# Substitutions in a nanobody against a TusA family sulfurtransferase

The target is a bacterial sulfurtransferase of the TusA family.

Target sequence: MRKTLDCTGLQCPLPVAKTSMALRRLEPGDELEVVCTDPGSLSDIPTLAEDLGHTVVSATDEGDRQVFVIRVAG

Starting nanobody: QVQLQESGGGLVQPGGSLRLSCAASGSIFSESTMGWYRQDPGKGRELVALIKPGGKTTYAGSVKGRFTISRDNAKNTVYLEMSSLKPEDTAVYYCNANYRPTPYRRILFWGQGTQVTVSS

Here is the predicted structure of the unmutated complex.
């Protein structure tokens, strides 16, 4: 299952905090798509995922937004 | 003012290896999370690898096991060792520094990019 978390318009540290909370509600094998507009999220979100032991499936800067896909570890 | 200078790109055959380097000027390197990103023409810039000041690393799933990021704080340089290269790894590779002077603030620096082409 994949769920989407909208962090557009949010600045540090809110995208990290919201992503951390969202990941706790998911089950192993679930994926969380996170959408951000704060450019620093491109580093912050993948770092959070690895610190929590999850997999960064992708992290992409599309210019006007950043899109992350994180898979929850089993 | 921090400047990042990438080097080591080039043309390599599939299955080959390449080492990218990124030298930073300025004093903030040792406090920064350093990273490599890559971009195909017309597409977004995607994460390849990150390395924290303390040495912990993060890899995108597509490169885990094939690429290794490392840093040499004495030389203010971050490296990307790429092995088992595939045509899909063809891209411009950018060095990034994420400097966090406080928990609530960060400043990003980007290099100019170096071309990696994997082609038979």
């Amino acid at each position: 299952m994949r769920k989407t978390l909208d962090c557009t318009g949010l600045q540090c540290p809110l995208p990290v905090a919201k992503t951390s909370m969202a990941l706790r509600r998911l089950e192993p094998g679930d994926e969380l798509e996170v959408v951000c507009t704060d450019p620093g999220s491109l580093s912050d979100i993948p770092t959070l995922a690895e610190d929590l032991g999850h997999t960064v499936v992708s992290a992409t800067d599309e210019g006007d937004r950043q899109v992350f896909v994180i898979r929850v570890a089993g | 003012q921090v400047q990042l200078q990438e080097s080591g790109g080039g043309l390599v055959q599939p299955g080959g290896s390449l080492r990218l380097s990124c030298a930073a000027s300025g004093s903030i390197f040792s406090e920064s999370t350093m990273g490599w990103y890559r971009q195909d023409p017309g597409k977004g810039r995607e994460l390849v690898a990150l390395i924290k000041p303390g040495g912990k690393t993060t890899y995108a799933g597509s490169v885990k096991g094939r690429f290794t990021i490392s840093r040499d704080n004495a030389k203010n340089t971050v490296y990307l060792e790429m092995s088992s290269l595939k045509p899909e790894d063809t891209a411009v590779y950018y060095c990034n520094a994420n400097y966090r002077p406080t928990p609530y603030r960060r400043i990003l620096f980007w290099g100019q990019g170096t071309q990696v082409t994997v082609s038979s």

All structures and binding effects described here, however plausible, are computed rather than measured.

## Round 1: p.Thr57Lys/p.Asn98Lys

The pair p.Thr57Lys/p.Asn98Lys (numbered sequentially along the chain) ranks far lower than the starting design, which remains the reference. Originally, binder Thr57 in CDR2 grazes target Glu50, and Asn98 in CDR3 hydrogen-bonds to target Ser43. With both lysines present, the complex cannot be modelled reliably. A long, charged side chain may fit poorly against Ser43, but the effects of the two substitutions cannot be separated.

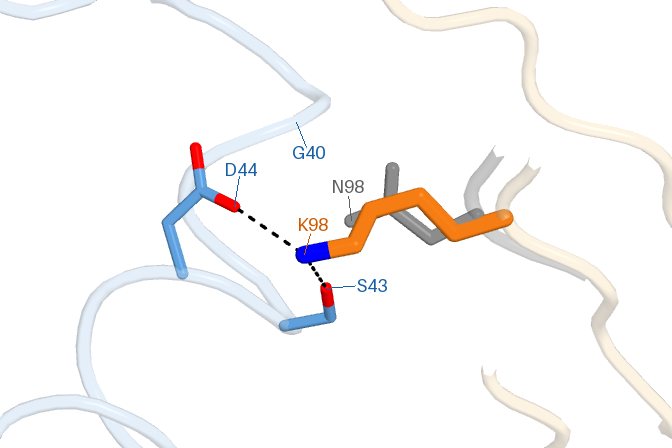
Binder p.Asn98Lys with target Gly40, Ser43 and Asp44, showing the old side chain in gray, the new one in orange and target residues in blue. In every panel, a dashed line is a polar contact in that particular model; only those that persist from model to model count as bonds in the text.

## Round 2: p.Thr33Val

With p.Thr33Val in CDR1, the design ranks higher and becomes the reference. Threonine only brushes Ser43 on the target's helix, whereas valine rests against it. Exchanging a hydroxyl for a methyl preserves the branched shape and probably improves the nonpolar fit. The gain comes despite the loss of a salt bridge from binder Arg106 to target Asp38.

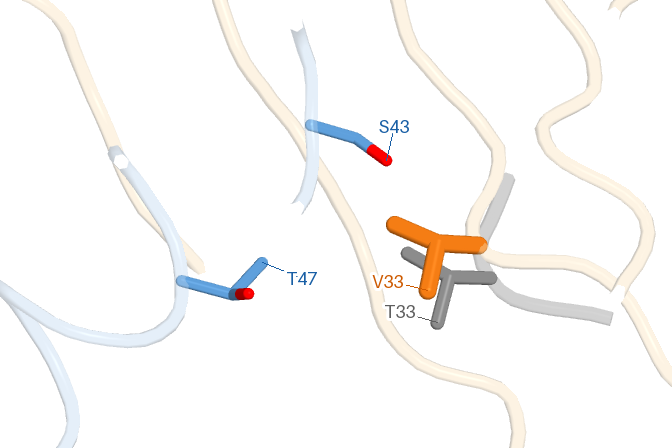
Binder p.Thr33Val with target Ser43 and Thr47.

## Round 3: p.Thr58Asp

The CDR2 substitution p.Thr58Asp ranks far lower than the reference. Thr58 lies against target Pro46 and Glu50. Aspartate gives up that packing and, although it hydrogen-bonds to the backbone of target Val56, brings a negative charge close to Glu50. Repulsion plausibly disturbs the surrounding interface: some new contacts form, but binder Lys52 and Lys56 both lose their salt bridges to target Asp51.

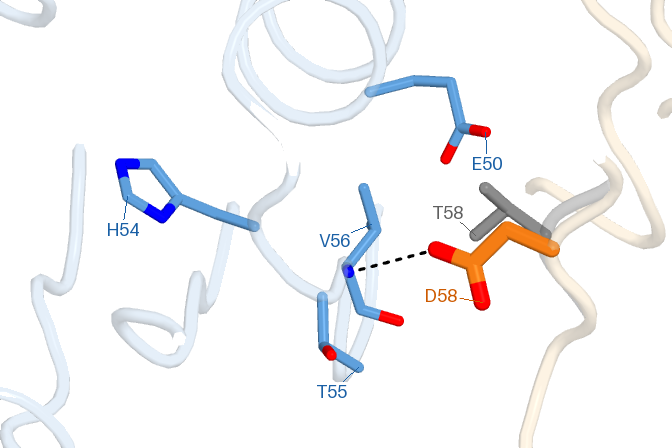
Binder p.Thr58Asp with target Glu50, His54, Thr55 and Val56, the old binder superimposed on the new pose.

## Round 4: p.Thr58Phe

Placing an aromatic ring at the same site, p.Thr58Phe, ranks far lower too. Phenylalanine retains the contacts with target Pro46 and Glu50 and reaches Val56. However, the backbone hydrogen bond between binder Gly61 and target Val56 disappears, suggesting that the ring wedges the chains apart. Binder Arg100 also loses its salt bridge to target Asp44, while Arg45 gains one to target Asp61.

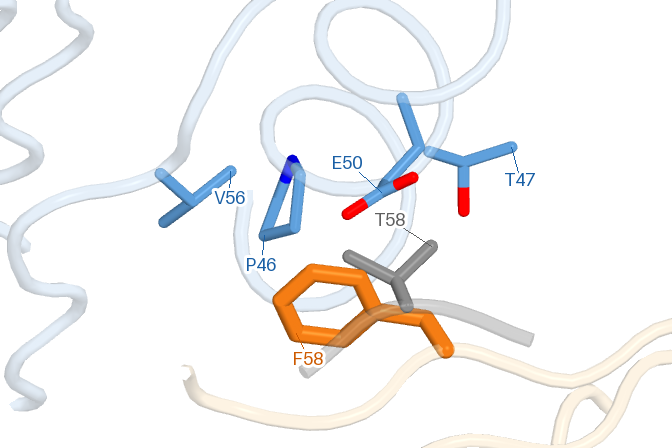
Binder p.Thr58Phe with target Pro46, Thr47, Glu50 and Val56.

## Round 5: p.Asn98His

The ranking is essentially unchanged by p.Asn98His, which is not retained. In the reference, Asn98 sits against target Ser43 and hydrogen-bonds to it and to the Gly40 backbone. Histidine preserves the Ser43 interactions and trades the Gly40 bond for contact with target Leu42, apparently an even exchange.

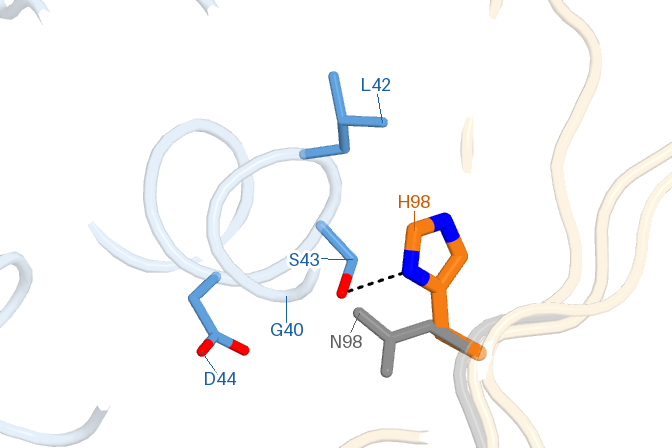
Binder p.Asn98His with target Gly40, Leu42, Ser43 and Asp44.

## Round 6: p.Thr57Tyr

The variant p.Thr57Tyr ranks level with the reference, so threonine stays. Both side chains merely skim target Glu50. Tolerance of a large ring suggests that this position has room to spare and contributes little to recognition.

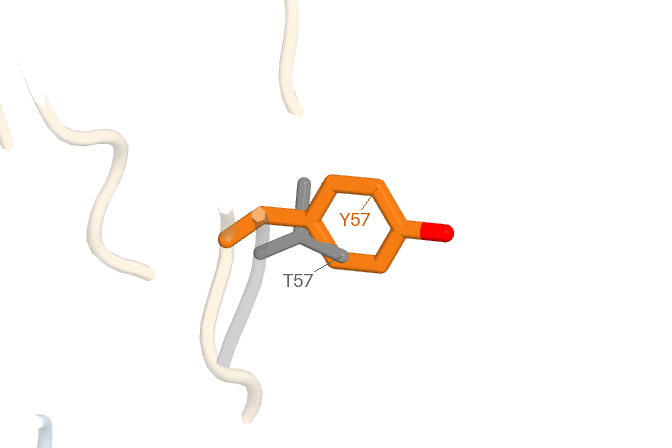
Binder p.Thr57Tyr, with no target residue near enough to draw.

## Round 7: p.Pro103Arg

In CDR3, p.Pro103Arg ranks neither higher nor lower and is set aside. Proline and arginine each make only glancing contact with Cys12 in a target loop. The added charge finds no partner on the target, which may explain the indifference.

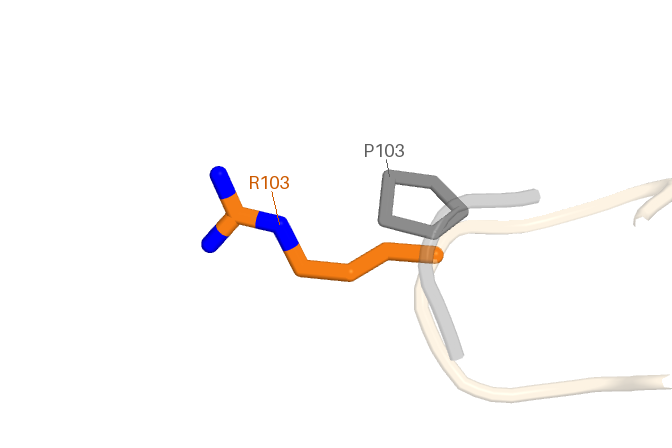
Binder p.Pro103Arg, with the old binder superimposed on the new pose and no target residue near enough to draw.

## Round 8: p.Thr58Leu

The design carrying p.Thr58Leu ranks far lower. Leucine keeps threonine's contact with target Glu50 but exchanges Pro46 for Val56. As with phenylalanine, the backbone bond from binder Gly61 to target Val56 is lost. Two larger hydrophobic residues thus break the same bond, which points to a size limit at position 58.

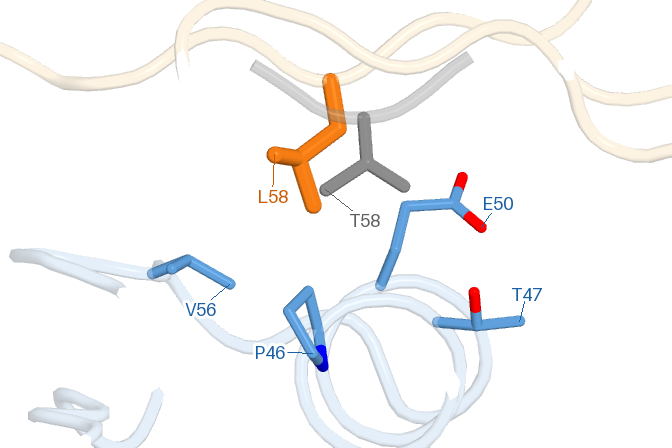
Binder p.Thr58Leu with target Pro46, Thr47, Glu50 and Val56.

## Round 9: p.Lys56Tyr/p.Leu108Met

Together, p.Lys56Tyr/p.Leu108Met rank far lower than the reference. In CDR2, Lys56 forms a salt bridge with target Asp51, while the uncharged tyrosine only grazes Glu50. In CDR3, Leu108 leans on target Pro39, while the more flexible methionine finds no lasting partner. Either loss could account for the decline, and both may contribute.

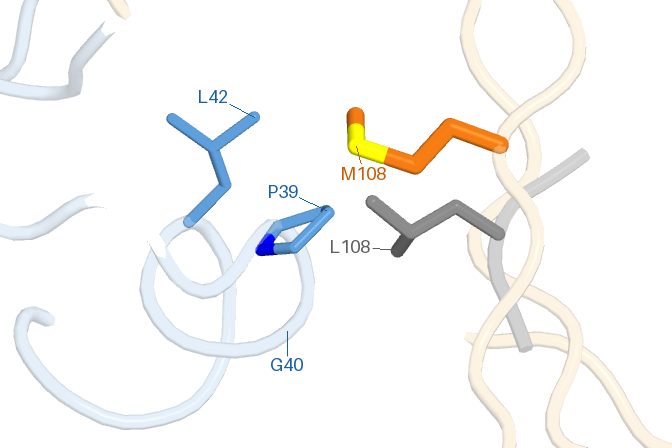
Binder p.Leu108Met with target Pro39, Gly40 and Leu42.

## Round 10: p.Thr58Val/p.Ile107Glu

The combination p.Thr58Val/p.Ile107Glu ranks higher, and both substitutions enter the reference. Val58 fits against target Pro46 and Glu50 just as threonine does. It adds nonpolar surface without the bulk of leucine or phenylalanine or the charge of aspartate. In CDR3, neither isoleucine nor glutamate at 107 consistently engages the target. Valine offers the readier explanation, but the improvement can be assigned only to the pair.

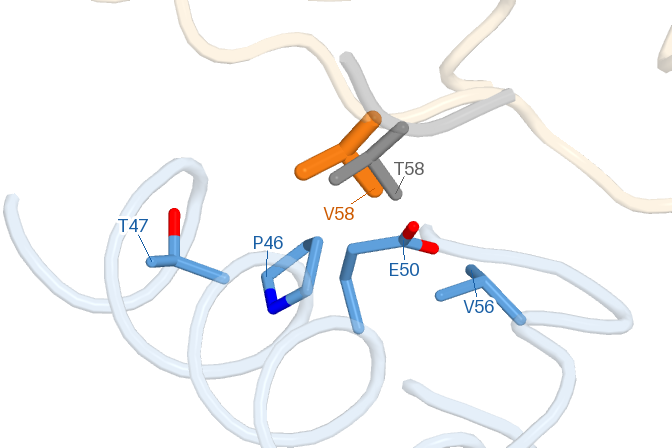
Binder p.Thr58Val with target Pro46, Thr47, Glu50 and Val56.

## Round 11: p.Lys56Gly

Removing a side chain with p.Lys56Gly makes the design rank lower. The salt bridge to target Asp51 vanishes, and glycine supplies nothing in its place. A new hydrogen bond from binder Tyr37 to the backbone of target Leu42 does not compensate. Consistent with round 9, this suggests that the charge pair matters, although glycine may also loosen the loop.

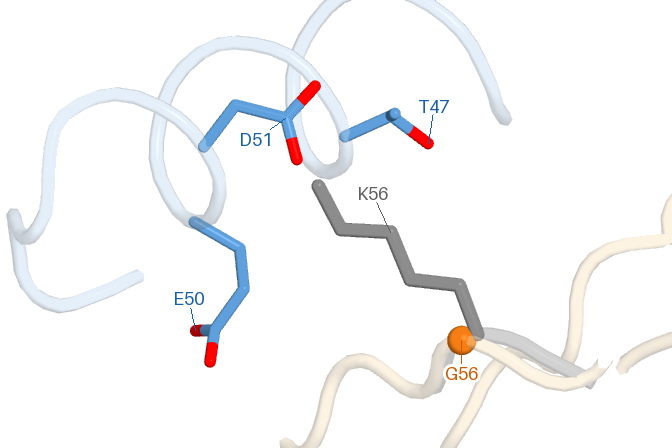
Binder p.Lys56Gly with target Thr47, Glu50 and Asp51.

## Round 12: p.Tyr59Val

The CDR2 variant p.Tyr59Val ranks lower than the reference. Tyrosine and valine are both in marginal contact with target Val56, so the interface does not explain the result. The ring may instead support the binder's own structure.

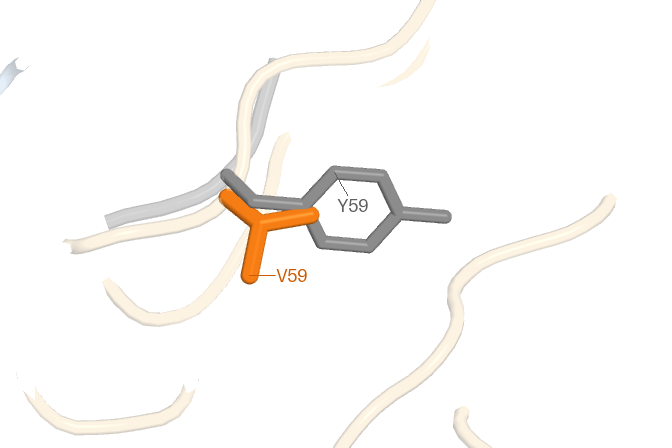
Binder p.Tyr59Val, with no target residue near enough to draw.

## Round 13: p.Arg106Ser

With p.Arg106Ser in CDR3, the design ranks higher and takes over as the reference. Arginine lies against target Gly40, hydrogen-bonds to its backbone and forms a salt bridge with Asp44. Serine gives up the salt bridge, keeps the hydrogen bond and settles against target Pro39.

Elsewhere, binder Arg100 gains a hydrogen bond to the Gly40 backbone and Trp110 meets target Asp61, while Leu50 and Asn98 loosen their hold on Ser43. The smaller residue seems to let CDR3 seat more favorably, outweighing the lost charge pair.

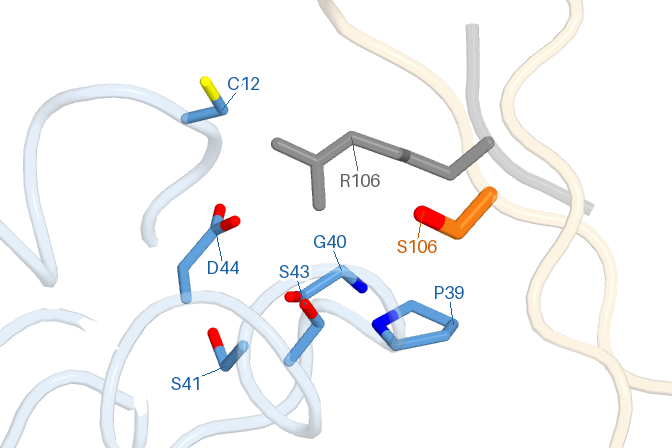
Binder p.Arg106Ser with target Cys12, Pro39, Gly40, Ser41, Ser43 and Asp44.

## Round 14: p.Leu50Thr

No appreciable shift in rank follows p.Leu50Thr in CDR2, and leucine is kept. Leu50 touches target Pro46, whereas the shorter threonine has no persistent contact. Binder Trp110 gains contact with target Leu42, and Arg100 loses its bond to Gly40. Packing from position 50 appears dispensable here.

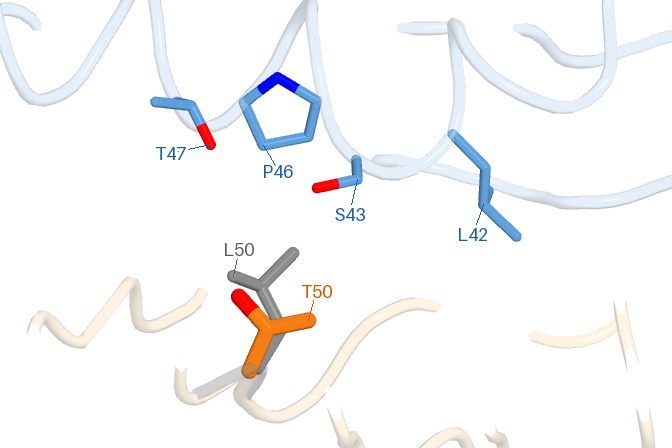
Binder p.Leu50Thr with target Leu42, Ser43, Pro46 and Thr47.

## Round 15: p.Val33Leu/p.Ser106Tyr

The double substitution p.Val33Leu/p.Ser106Tyr ranks lower. Leu33 rests on target Ser43 as valine does. Tyr106 keeps serine's interactions with target Pro39 and Gly40, spreads over Gly40 and Asp38, and hydrogen-bonds to Asp38.

Binder Leu50 and Asn98 regain Ser43, and Lys52 pairs with target Asp51. Against this, the Arg100 bond to Gly40, the Trp110 contact with Asp61 and a salt bridge from binder Lys64 to target Glu50 all disappear. This round alone cannot show which substitution is responsible.

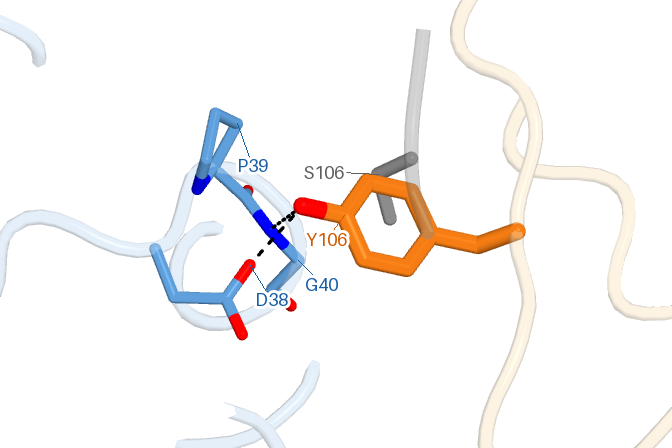
Binder p.Ser106Tyr with target Asp38, Pro39 and Gly40.

## Round 16: p.Leu50Ile/p.Asn98Ser

The pair p.Leu50Ile/p.Asn98Ser ranks on a par with the reference and is not adopted. Isoleucine shifts the contact at position 50 from target Pro46 to Ser43. Asn98 by now only brushes target Pro39, Gly40, Leu42 and Ser43, so little is probably sacrificed when serine brushes Ser43 alone. Binder Trp110 moves from target Asp61 to Leu42, Ser106 leaves Pro39 and Arg100 releases Gly40, with no evident net cost.

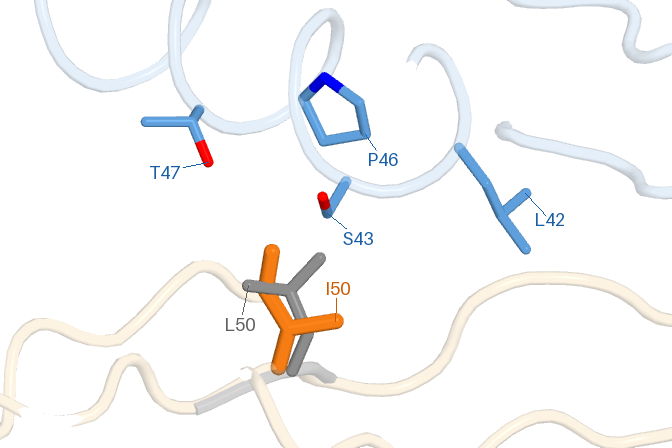
Binder p.Leu50Ile with target Leu42, Ser43, Pro46 and Thr47.

## Round 17: p.Tyr104Trp

Enlarging a CDR3 ring with p.Tyr104Trp leaves the rank about the same, and tyrosine stays. Tyr104 lies against target Cys12, whereas tryptophan only skims Cys12 and Asp38. Binder Tyr37 also loses contact with target Leu42. The extra aromatic surface apparently finds nothing complementary to cover.

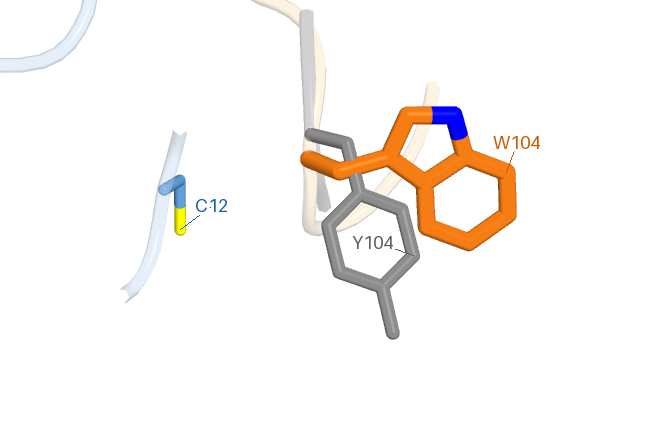
Binder p.Tyr104Trp with target Cys12.

## Round 18: p.Leu50Ile

On its own, p.Leu50Ile ranks alongside the reference, which stands. The side chain again exchanges target Pro46 for Ser43. Leucine, isoleucine and threonine therefore serve about equally here, and the neutral result of round 16 is unlikely to conceal large opposing effects.

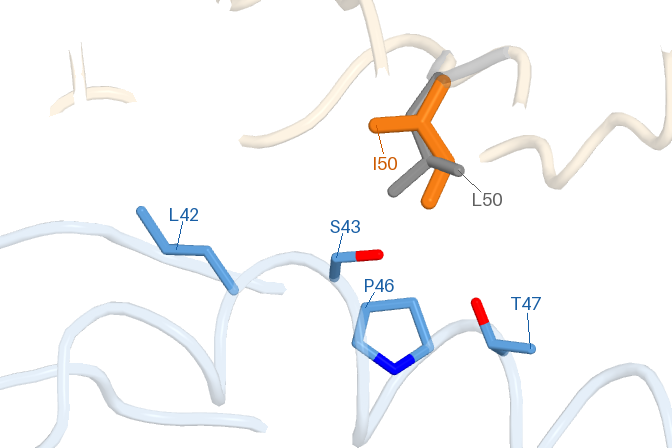
Binder p.Leu50Ile with target Leu42, Ser43, Pro46 and Thr47.

## Round 19: p.Ser106Tyr

Taken alone, p.Ser106Tyr ranks lower. Tyrosine again adds a hydrogen bond to target Asp38 and covers Asp38, Pro39 and Gly40, while binder Leu50 and Asn98 recover Ser43. The same links are lost as in round 15: binder Lys64 to Glu50, Arg100 to Gly40 and Trp110 to Asp61. Tyrosine thus suffices to lower the rank without Leu33. Like arginine, it may be too bulky for the arrangement that serine allows.

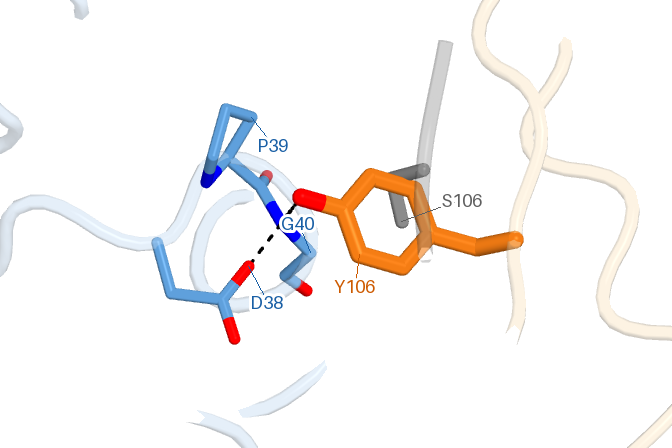
Binder p.Ser106Tyr with target Asp38, Pro39 and Gly40.

## The resulting design

The best design overall is the reference from round 13, carrying p.Thr33Val/p.Thr58Val/p.Arg106Ser/p.Ile107Glu. It ranks far higher than the starting nanobody, and its interface is predicted with confidence.

Final nanobody: QVQLQESGGGLVQPGGSLRLSCAASGSIFSESVMGWYRQDPGKGRELVALIKPGGKTVYAGSVKGRFTISRDNAKNTVYLEMSSLKPEDTAVYYCNANYRPTPYRSELFWGQGTQVTVSS

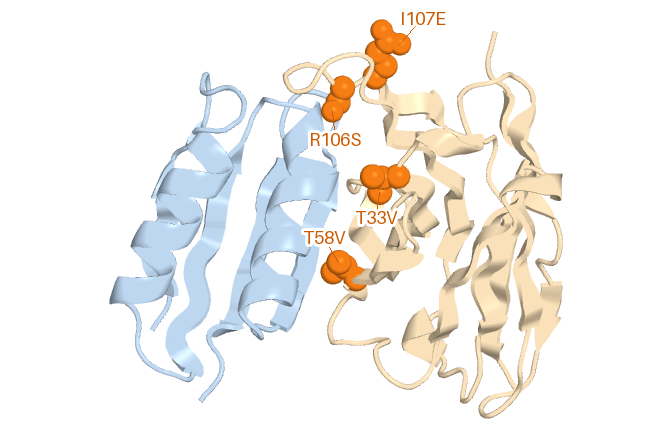
The whole final complex, with the target in pale blue, the binder in pale orange and side chains that differ from the start as orange spheres.

## What the target asks of a binder

The predictions favor compact, nonpolar side chains against the target's helix: binder Val33 on Ser43, and Val58 on Pro46 and Glu50, the latter tested only together with Glu107. Positive charges meet the helix's acidic residues, with binder Lys56 pairing with Asp51, Lys64 with Glu50 and Arg100 with Asp44. Near target Pro39 and Gly40, the models prefer a small residue at 106 that can hydrogen-bond, accompanied by Leu108 against Pro39.

The binder's framework also carries much of the modelled interface. Arg45, Leu47 and Gly61 form backbone hydrogen bonds with target strand residues Asp61, Ala59 and Val56, respectively, while Tyr37 contacts Leu42 and Trp110 contacts Asp61.

The predictions disfavor bulk or negative charge at 58, large side chains at 106, removal of Lys56, valine in place of Tyr59, and lysines at 57 and 98 together. Positions 50, 57, 98, 103 and 104 otherwise tolerate the substitutions tried, without benefit. On this target, added local contact is predicted to be a poor bargain when it displaces backbone bonds and salt bridges elsewhere.